Target, a bacterial metallo-beta-lactamase domain-containing protein: MVVMTHLHRDHVGWNLSAQGTKFVPTFPNARYWMSETDWKACHDADVQPARFPNAPSCVWPLEQLGLIEFMRGEHAITRELTAVPTPGHTPGHVSILITSGNERALVLGDAAHSPVQIENPDWVSRADMDPDLTRQTRRALIERLDREQILVAAGHFEAPGFGRIVRLEGRRYWRGL

Starting minibinder, 70 residues: MRNYSAELISEDGDESLDLPGEEVSEEELRRVVERIIVYYGGSAKVFESDDEIRIEFLNGRIFVLILRPR

Folding the sequences together gives this model.
């Protein structure tokens, strides 16, 4: 299976490759899980060219191939994988909660882009489609990750990209493993 | 003159981080610079001017805080 946190250019580029006039899936036997909200957003003519420029070549052909699975709200993908809505960066952005026994990890996606944003959650990226919603989502997410001590996989954080939120002198920080 | 409007830019990334409509104190700016140094390598040269703080790491990584006094 392939699970996408959102449909921005840098997260969908490996889904398909061109062979002449046809698009061939990189993993033809896989199901491609995506947010229904982002699927709708990447078809909005006022939004798609600027915000989802690769959707026509890397996302849309998956429908005709019958390979798409939609995530709607908080969504159990498997026993171990849950899509958790974390909107703002895109309308349908999700983070992926991984549960194994009593251990949990969250694949963050683009809910934050730098460890500086753990201490400064109101600092937004130019890539954030809805800055106010992003701030709201990030504050709630940071509070949960701290309270529940969930291990975080943060793809945009540089080495290490795995860590936890810790407290020191009343402030929240990123601590990489 | 102690408060700023600030934007953090990573020159080797495509990320630009803005503080949203709020003033940033001089103390907060220094804390942010310290955190960037800790998070991105711990060894950096800091160059300050009236309109920016530039952080250059030994590995070539560069961050710039663009400042506008308020």
């Amino acid at each position: 299976m392939v699970v996408m946190t959102h449909l921005h250019r840098d997260h969908v580029g490996w889904n398909l490759s061109a062979q002449g006039t046809k698009f061939v899936p990189t993993f033809p036997n896989a199901r491609y899980w995506m947010s229904e909200t982002d699927w709708k957003a990447c078809h909005d003519a006022d939004v798609q060219p600027a915000r989802f420029p690769n959707a026509p070549s890397c996302v849309w052909p998956l429908e005709q191939l019958g390979l798409i699975e939609f995530m709607r709200g908080e969504h159990a993908i498997t026993r171990e994988l849950t899509a958790v809505p974390t909107p703002g960066h895109t309308p349908g952005h999700v983070s992926i909660l991984i549960t194994s026994g009593n251990e949990r990890a969250l694949v963050l996606g683009d809910a934050a882009h730098s460890p500086v944003q753990i201490e400064n959650p109101d600092w937004v990226s130019r890539a954030d489609m809805d800055p106010d919603l992003t701030r709201q989502t990030r504050r709630a997410l940071i509070e949960r990750l701290d309270r529940e001590q969930i291990l975080v996989a943060a793809g945009h954080f540089e080495a290490p990209g795995f860590g936890r939120i810790v407290r020191l002198e009343g402030r929240r920080y990123w601590r990489g493993l | 003159m102690r408060n700023y409007s600030a934007e953090l830019i990573s020159e080797d990334g495509d990320e630009s981080l803005d503080l949203p409509g709020e003033e940033v104190s001089e103390e907060e700016l220094r804390r942010v610079v310290e955190r960037i140094i800790v998070y991105y390598g711990g060894s950096a040269k800091v160059f300050e001017s009236d309109d920016e703080i530039r952080i250059e790491f030994l590995n070539g990584r560069i961050f710039v805080l663009i400042l506008r006094p308020r």

The site centers on target residues His113 to Arg126, a run of loops and a short helix, together with His156, Glu158, Arg171, Tyr173 and Trp174. The starting binder makes backbone hydrogen bonds to target Val124 and Arg126 and sets several nonpolar side chains against Trp123. Its helix reaches target Pro115, Glu119 and Trp174.

All structures and binding effects here are computed, and none has been tested experimentally.

## Round 1: position 14

Should I expect aspartate 14 to isoleucine to leave binding intact, or change it?

Prediction: Change it, much for the worse. Binder Asp14 sits in a loop without lasting target contact, yet the mutant cannot be placed reliably on the target. The contacts do not explain this, though an exposed loop may prefer a polar residue. The starting design remains the incumbent, the best so far.

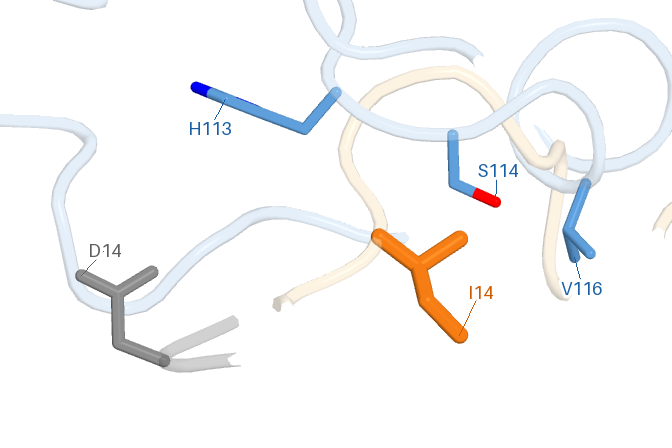
Aspartate 14 to isoleucine, overlaid on the earlier pose, with the old side chain gray, the new one orange, and target His113, Ser114 and Val116 blue. In every panel, a dashed line is a polar contact in that particular model; the text follows the consensus of the predictions, so the two can differ.

## Round 2: position 28

Does glutamate 28 to leucine leave the binder's affinity intact?

Prediction: No, modeled affinity drops. Glu28, in the binder's helix, has no stable partner on the target, and the mutant's pose is uncertain, so the cause is unclear.

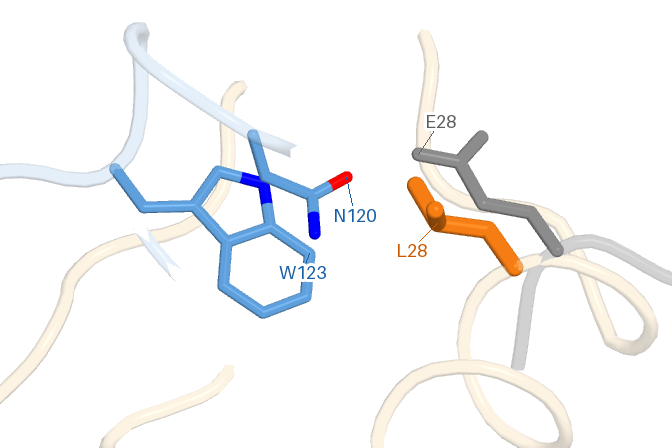
Glutamate 28 to leucine, with target Asn120 and Trp123.

## Round 3: positions 35 and 39

Is arginine 35 to threonine, with tyrosine 39 to glutamine, predicted to strengthen or weaken binding?

Prediction: Neither; predicted binding stays about the same. In the binder's helix, Thr35 trades a salt bridge to target Glu119 for a hydrogen bond, and touches target Val116 instead of Tyr173. Binder Gln39 loses target Val116 but keeps Pro115 and the hydrogen bond to the Trp174 backbone. Preserving both polar links may explain the tie. Neither mutation is kept.

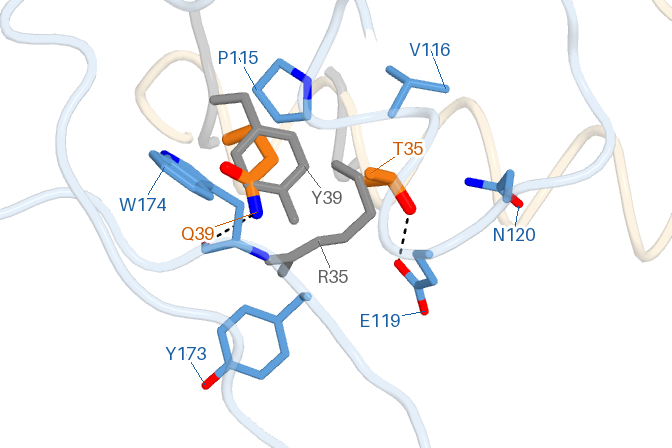
Arginine 35 to threonine and tyrosine 39 to glutamine, with target Pro115, Val116, Glu119, Tyr173 and Trp174.

## Round 4: position 16

Should serine 16 to glutamine be considered a gain-of-binding mutation?

Prediction: No, the expected effect is neutral. Binder loop residue Ser16 rests against target Arg126 and shares a backbone hydrogen bond with it. Glutamine holds no lasting contact, suggesting that this link is dispensable. Serine stays.

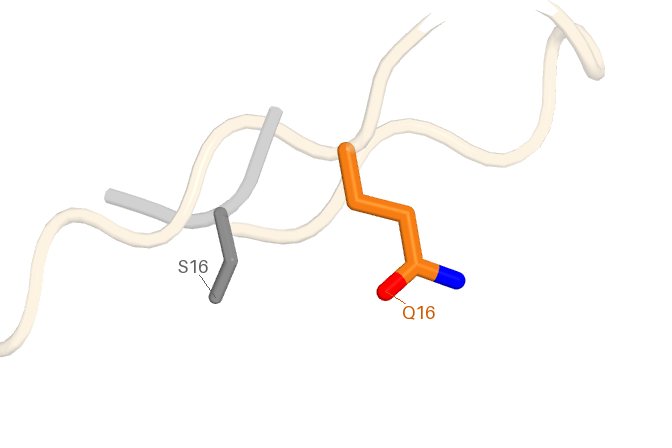
Serine 16 to glutamine, overlaid on the new pose, with no target residue near enough to draw.

## Round 5: position 19

What is your verdict on leucine 19 to threonine: a help, a hindrance, or neither?

Prediction: Neither, really. From the binder's second strand, both side chains touch target Trp123, so a large hydrophobic residue seems unnecessary here. Binder Pro20 also gains contact with target Val124, but the incumbent stands.

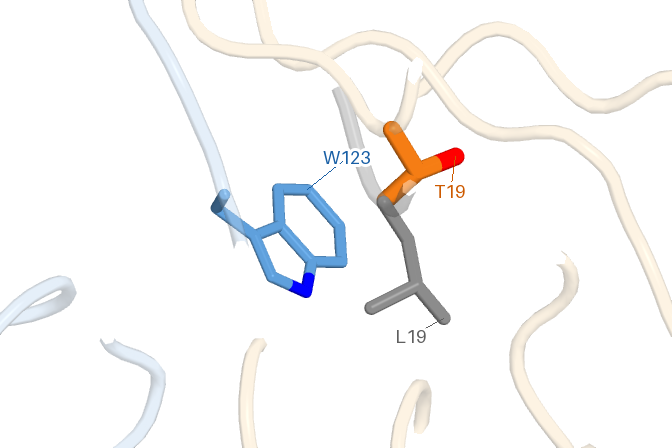
Leucine 19 to threonine, with target Trp123.

## Round 6: position 22

Should I expect glutamate 22 to proline to leave binding intact, or change it?

Prediction: Change it, for the better. Binder Glu22 makes no persistent contact from its loop, whereas proline lies against target Asp122 and Trp123. Binder Asp18 gains a backbone hydrogen bond to target Arg126, and binder Leu19 shifts from target Trp123 to Val124. Proline may stiffen the loop while offering the tryptophan a nonpolar ring. This becomes the incumbent.

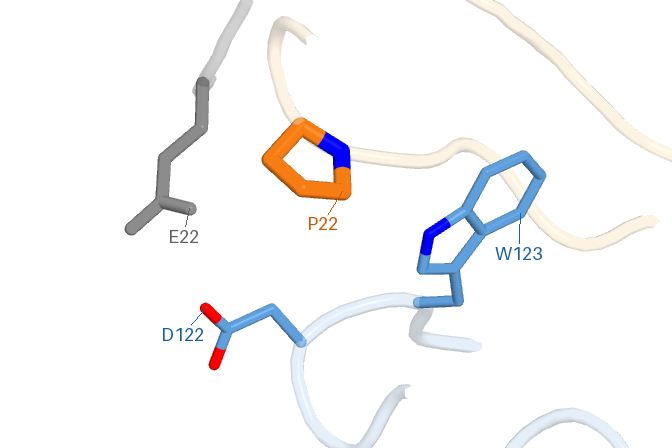
Glutamate 22 to proline, overlaid on the new pose, with target Asp122 and Trp123.

## Round 7: position 8

Does leucine 8 to tyrosine leave affinity intact?

Prediction: No, computed affinity drops sharply. In the incumbent, Leu8 reaches from the first strand to target Trp123. With tyrosine, no dependable pose emerges, perhaps because its ring fits poorly in leucine's space.

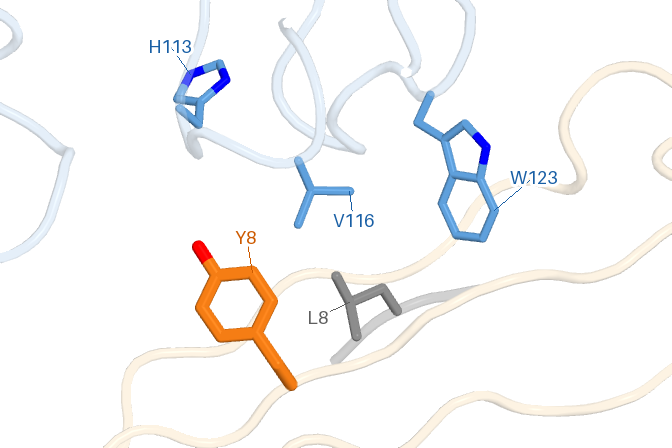
Leucine 8 to tyrosine, overlaid on the earlier pose, with target His113, Val116 and Trp123.

## Round 8: position 39

Is tyrosine 39 to arginine predicted to strengthen or weaken binding?

Prediction: It is predicted to weaken it greatly. Binder Tyr39 covers target Pro115, Val116 and Trp174 and hydrogen-bonds to the Trp174 backbone. The mutant's placement is unreliable. Since glutamine is tolerated alongside binder Thr35, the likelier problem is a positive charge on this nonpolar patch, rather than the missing ring.

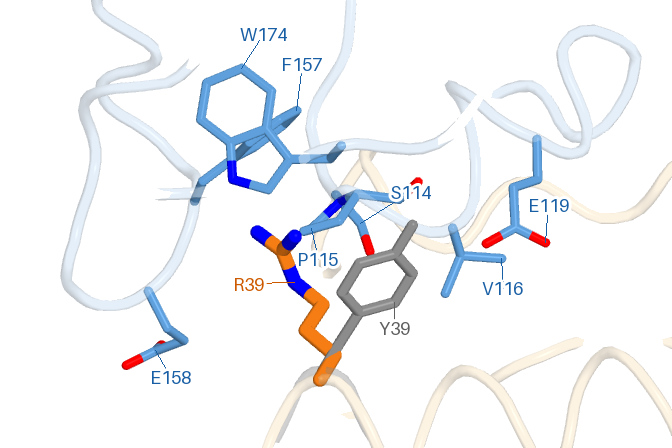
Tyrosine 39 to arginine, overlaid on the earlier pose, with target Pro115, Val116, Glu119 and Trp174.

## Round 9: position 8

Should leucine 8 to valine be considered a gain-of-binding mutation?

Prediction: No, it loses much of its predicted binding. Where binder Leu8 meets target Trp123, valine leaves no trustworthy pose to inspect. With larger and smaller replacements both faring badly, this incumbent seems to depend on leucine's shape.

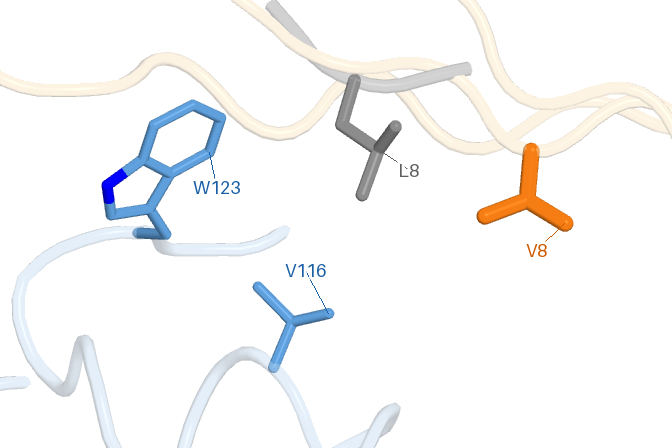
Leucine 8 to valine, overlaid on the earlier pose, with target Val116 and Trp123.

## Round 10: position 21

Could you give me your verdict on glycine 21 to glutamate: a help, a hindrance, or neither?

Prediction: A major hindrance. Binder loop residue Gly21 grazes target Trp123, while glutamate finds no steady partner. Binder Ala6 also leaves that tryptophan, and binder Leu17 moves from target His113 and Ser114 to Gln117 and Trp123. Glutamate's length or charge may displace the loop.

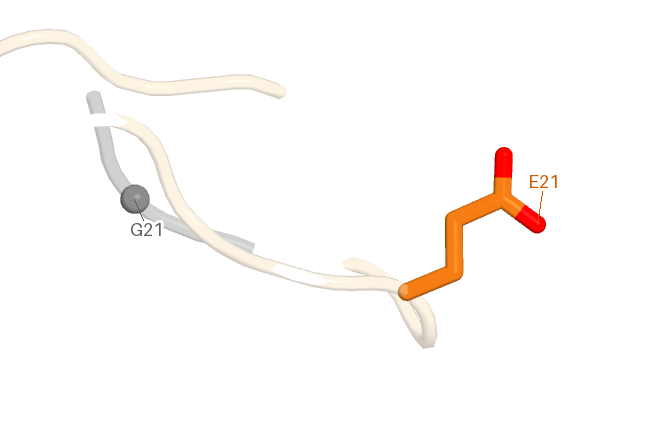
Glycine 21 to glutamate, overlaid on the new pose, with no target residue near enough to draw.

## Round 11: positions 7 and 32

Should I expect glutamate 7 to methionine, with valine 32 to isoleucine, to leave binding intact, or change it?

Prediction: Change it, for the worse. Methionine removes the salt bridge from the binder's first strand to target Arg126, while helix residue 32 still touches target Trp123. The lost charge pair is a plausible cause, but neither mutation is tested alone.

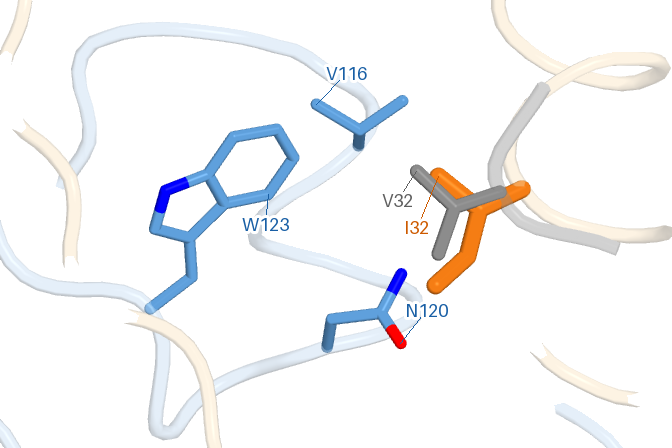
Valine 32 to isoleucine, with target Val116, Asn120 and Trp123.

## Round 12: position 22

Does proline 22 to valine leave affinity intact?

Prediction: No, expected affinity drops. Valine keeps contact with target Trp123 but loses Asp122, and binder Pro20 loses its backbone hydrogen bond with target Val124. This suggests that Pro22 gives the binder a useful shape as well as nonpolar surface.

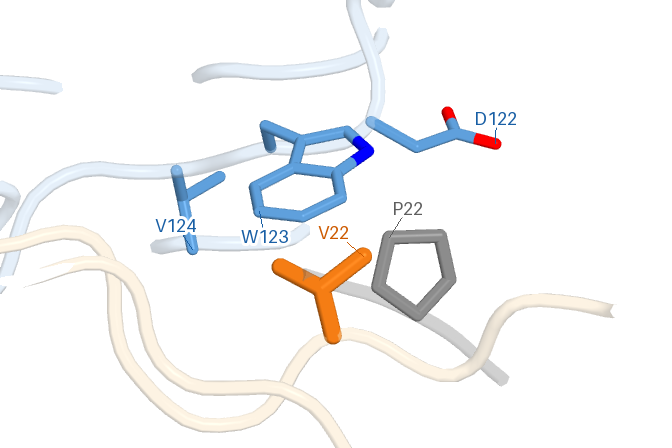
Proline 22 to valine, with target Asp122, Trp123 and Val124.

## Round 13: position 21

Is glycine 21 to serine predicted to strengthen or weaken binding?

Prediction: It is predicted to strengthen it. Serine settles against target Trp123, which glycine only brushes. Binder Ser16 gains contacts with target His113 and Ser125, although binder Pro20 lets go of target Val124. A small, neutral side chain apparently fits where glutamate does not. Ser21 joins Pro22 in the incumbent.

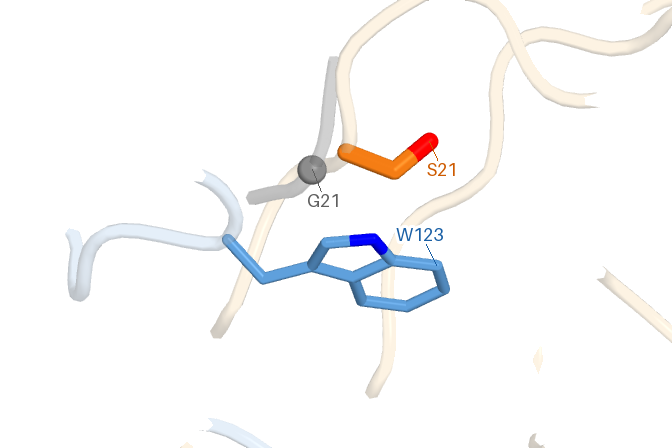
Glycine 21 to serine, with target Trp123.

## Round 14: positions 20 and 70

Should proline 20 to valine, with arginine 70 to glutamine, be considered a gain-of-binding variant?

Prediction: Yes, it gains modeled binding. Binder Val20 keeps contact with target Arg126 and restores the backbone hydrogen bond to Val124, while binder Leu8 and Leu19 leave target Trp123. The binder's terminal residue has no lasting contact either way. Valine suits a strand and has the backbone NH that proline lacks, which may help, but the two effects are not separated. Both mutations are kept.

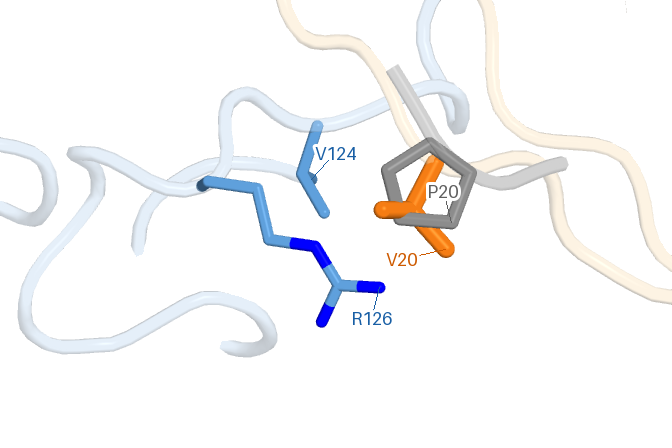
Proline 20 to valine, with target Val124 and Arg126.

## Round 15: position 35

What is your verdict on arginine 35 to tyrosine: a help, a hindrance, or neither?

Prediction: A hindrance. Tyrosine keeps contact with target Tyr173 and adds Pro115 and Val116, but forfeits the Glu119 salt bridge. Binder Asp18 and Tyr40 also lose hydrogen bonds to target Arg126 and Ser114, respectively. The extra packing seems not to repay these losses, and arginine stays.

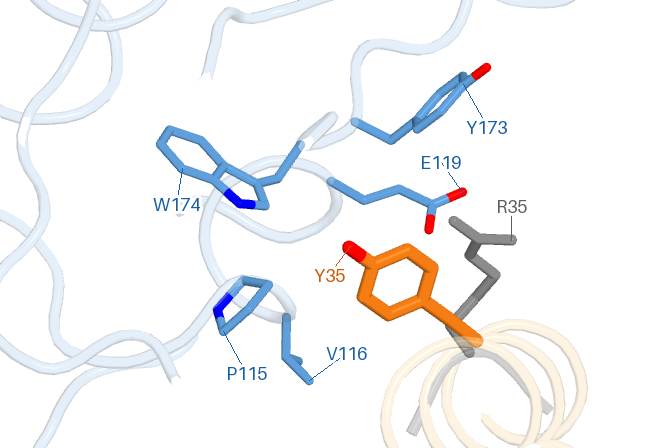
Arginine 35 to tyrosine, with target Pro115, Val116, Glu119 and Tyr173.

## What does this target want from a binder?

Best design overall: MRNYSAELISEDGDESLDLVSPEVSEEELRRVVERIIVYYGGSAKVFESDDEIRIEFLNGRIFVLILRPQ

It carries proline 20 to valine, glycine 21 to serine, glutamate 22 to proline and arginine 70 to glutamine, and is predicted to bind far better than the start, in a confidently modeled pose.

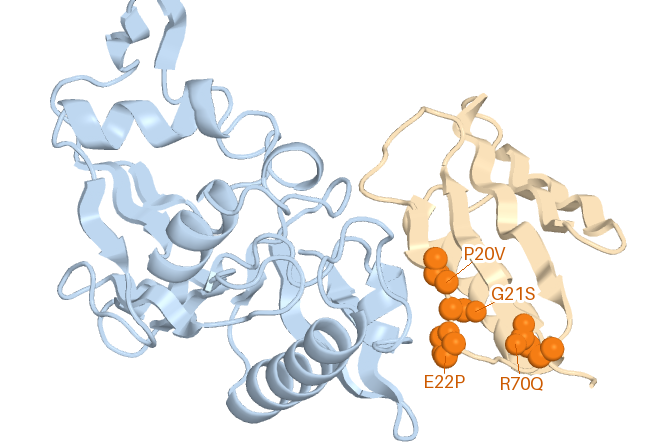
The final complex, with the target pale blue, the binder pale orange and the mutated side chains as orange spheres.

The predictions favor surrounding target Trp123 with small or aliphatic side chains, here binder Ala6, Ser21, Pro22, Val32 and Leu65. Position 21 does best small and neutral, and position 22 as proline. Alongside, they favor a strand whose backbone pairs with target Arg126 and Val124, through binder Asp18 and Val20, and probably an acidic residue at binder position 7 facing that arginine.

On the binder's helix, they favor a polar partner for target Glu119 at position 35, and an uncharged hydrogen-bond donor at 39 for the target's Trp174 backbone. Binder Tyr40 and Arg61 also engage target Glu158, though neither is varied.

The predictions argue against giving the binder glutamate at 21, tyrosine at 35 or arginine at 39, and against resizing its Leu8. They also disfavor hydrophobic replacements for binder Asp14 and Glu28, even though neither holds steady contact with the target.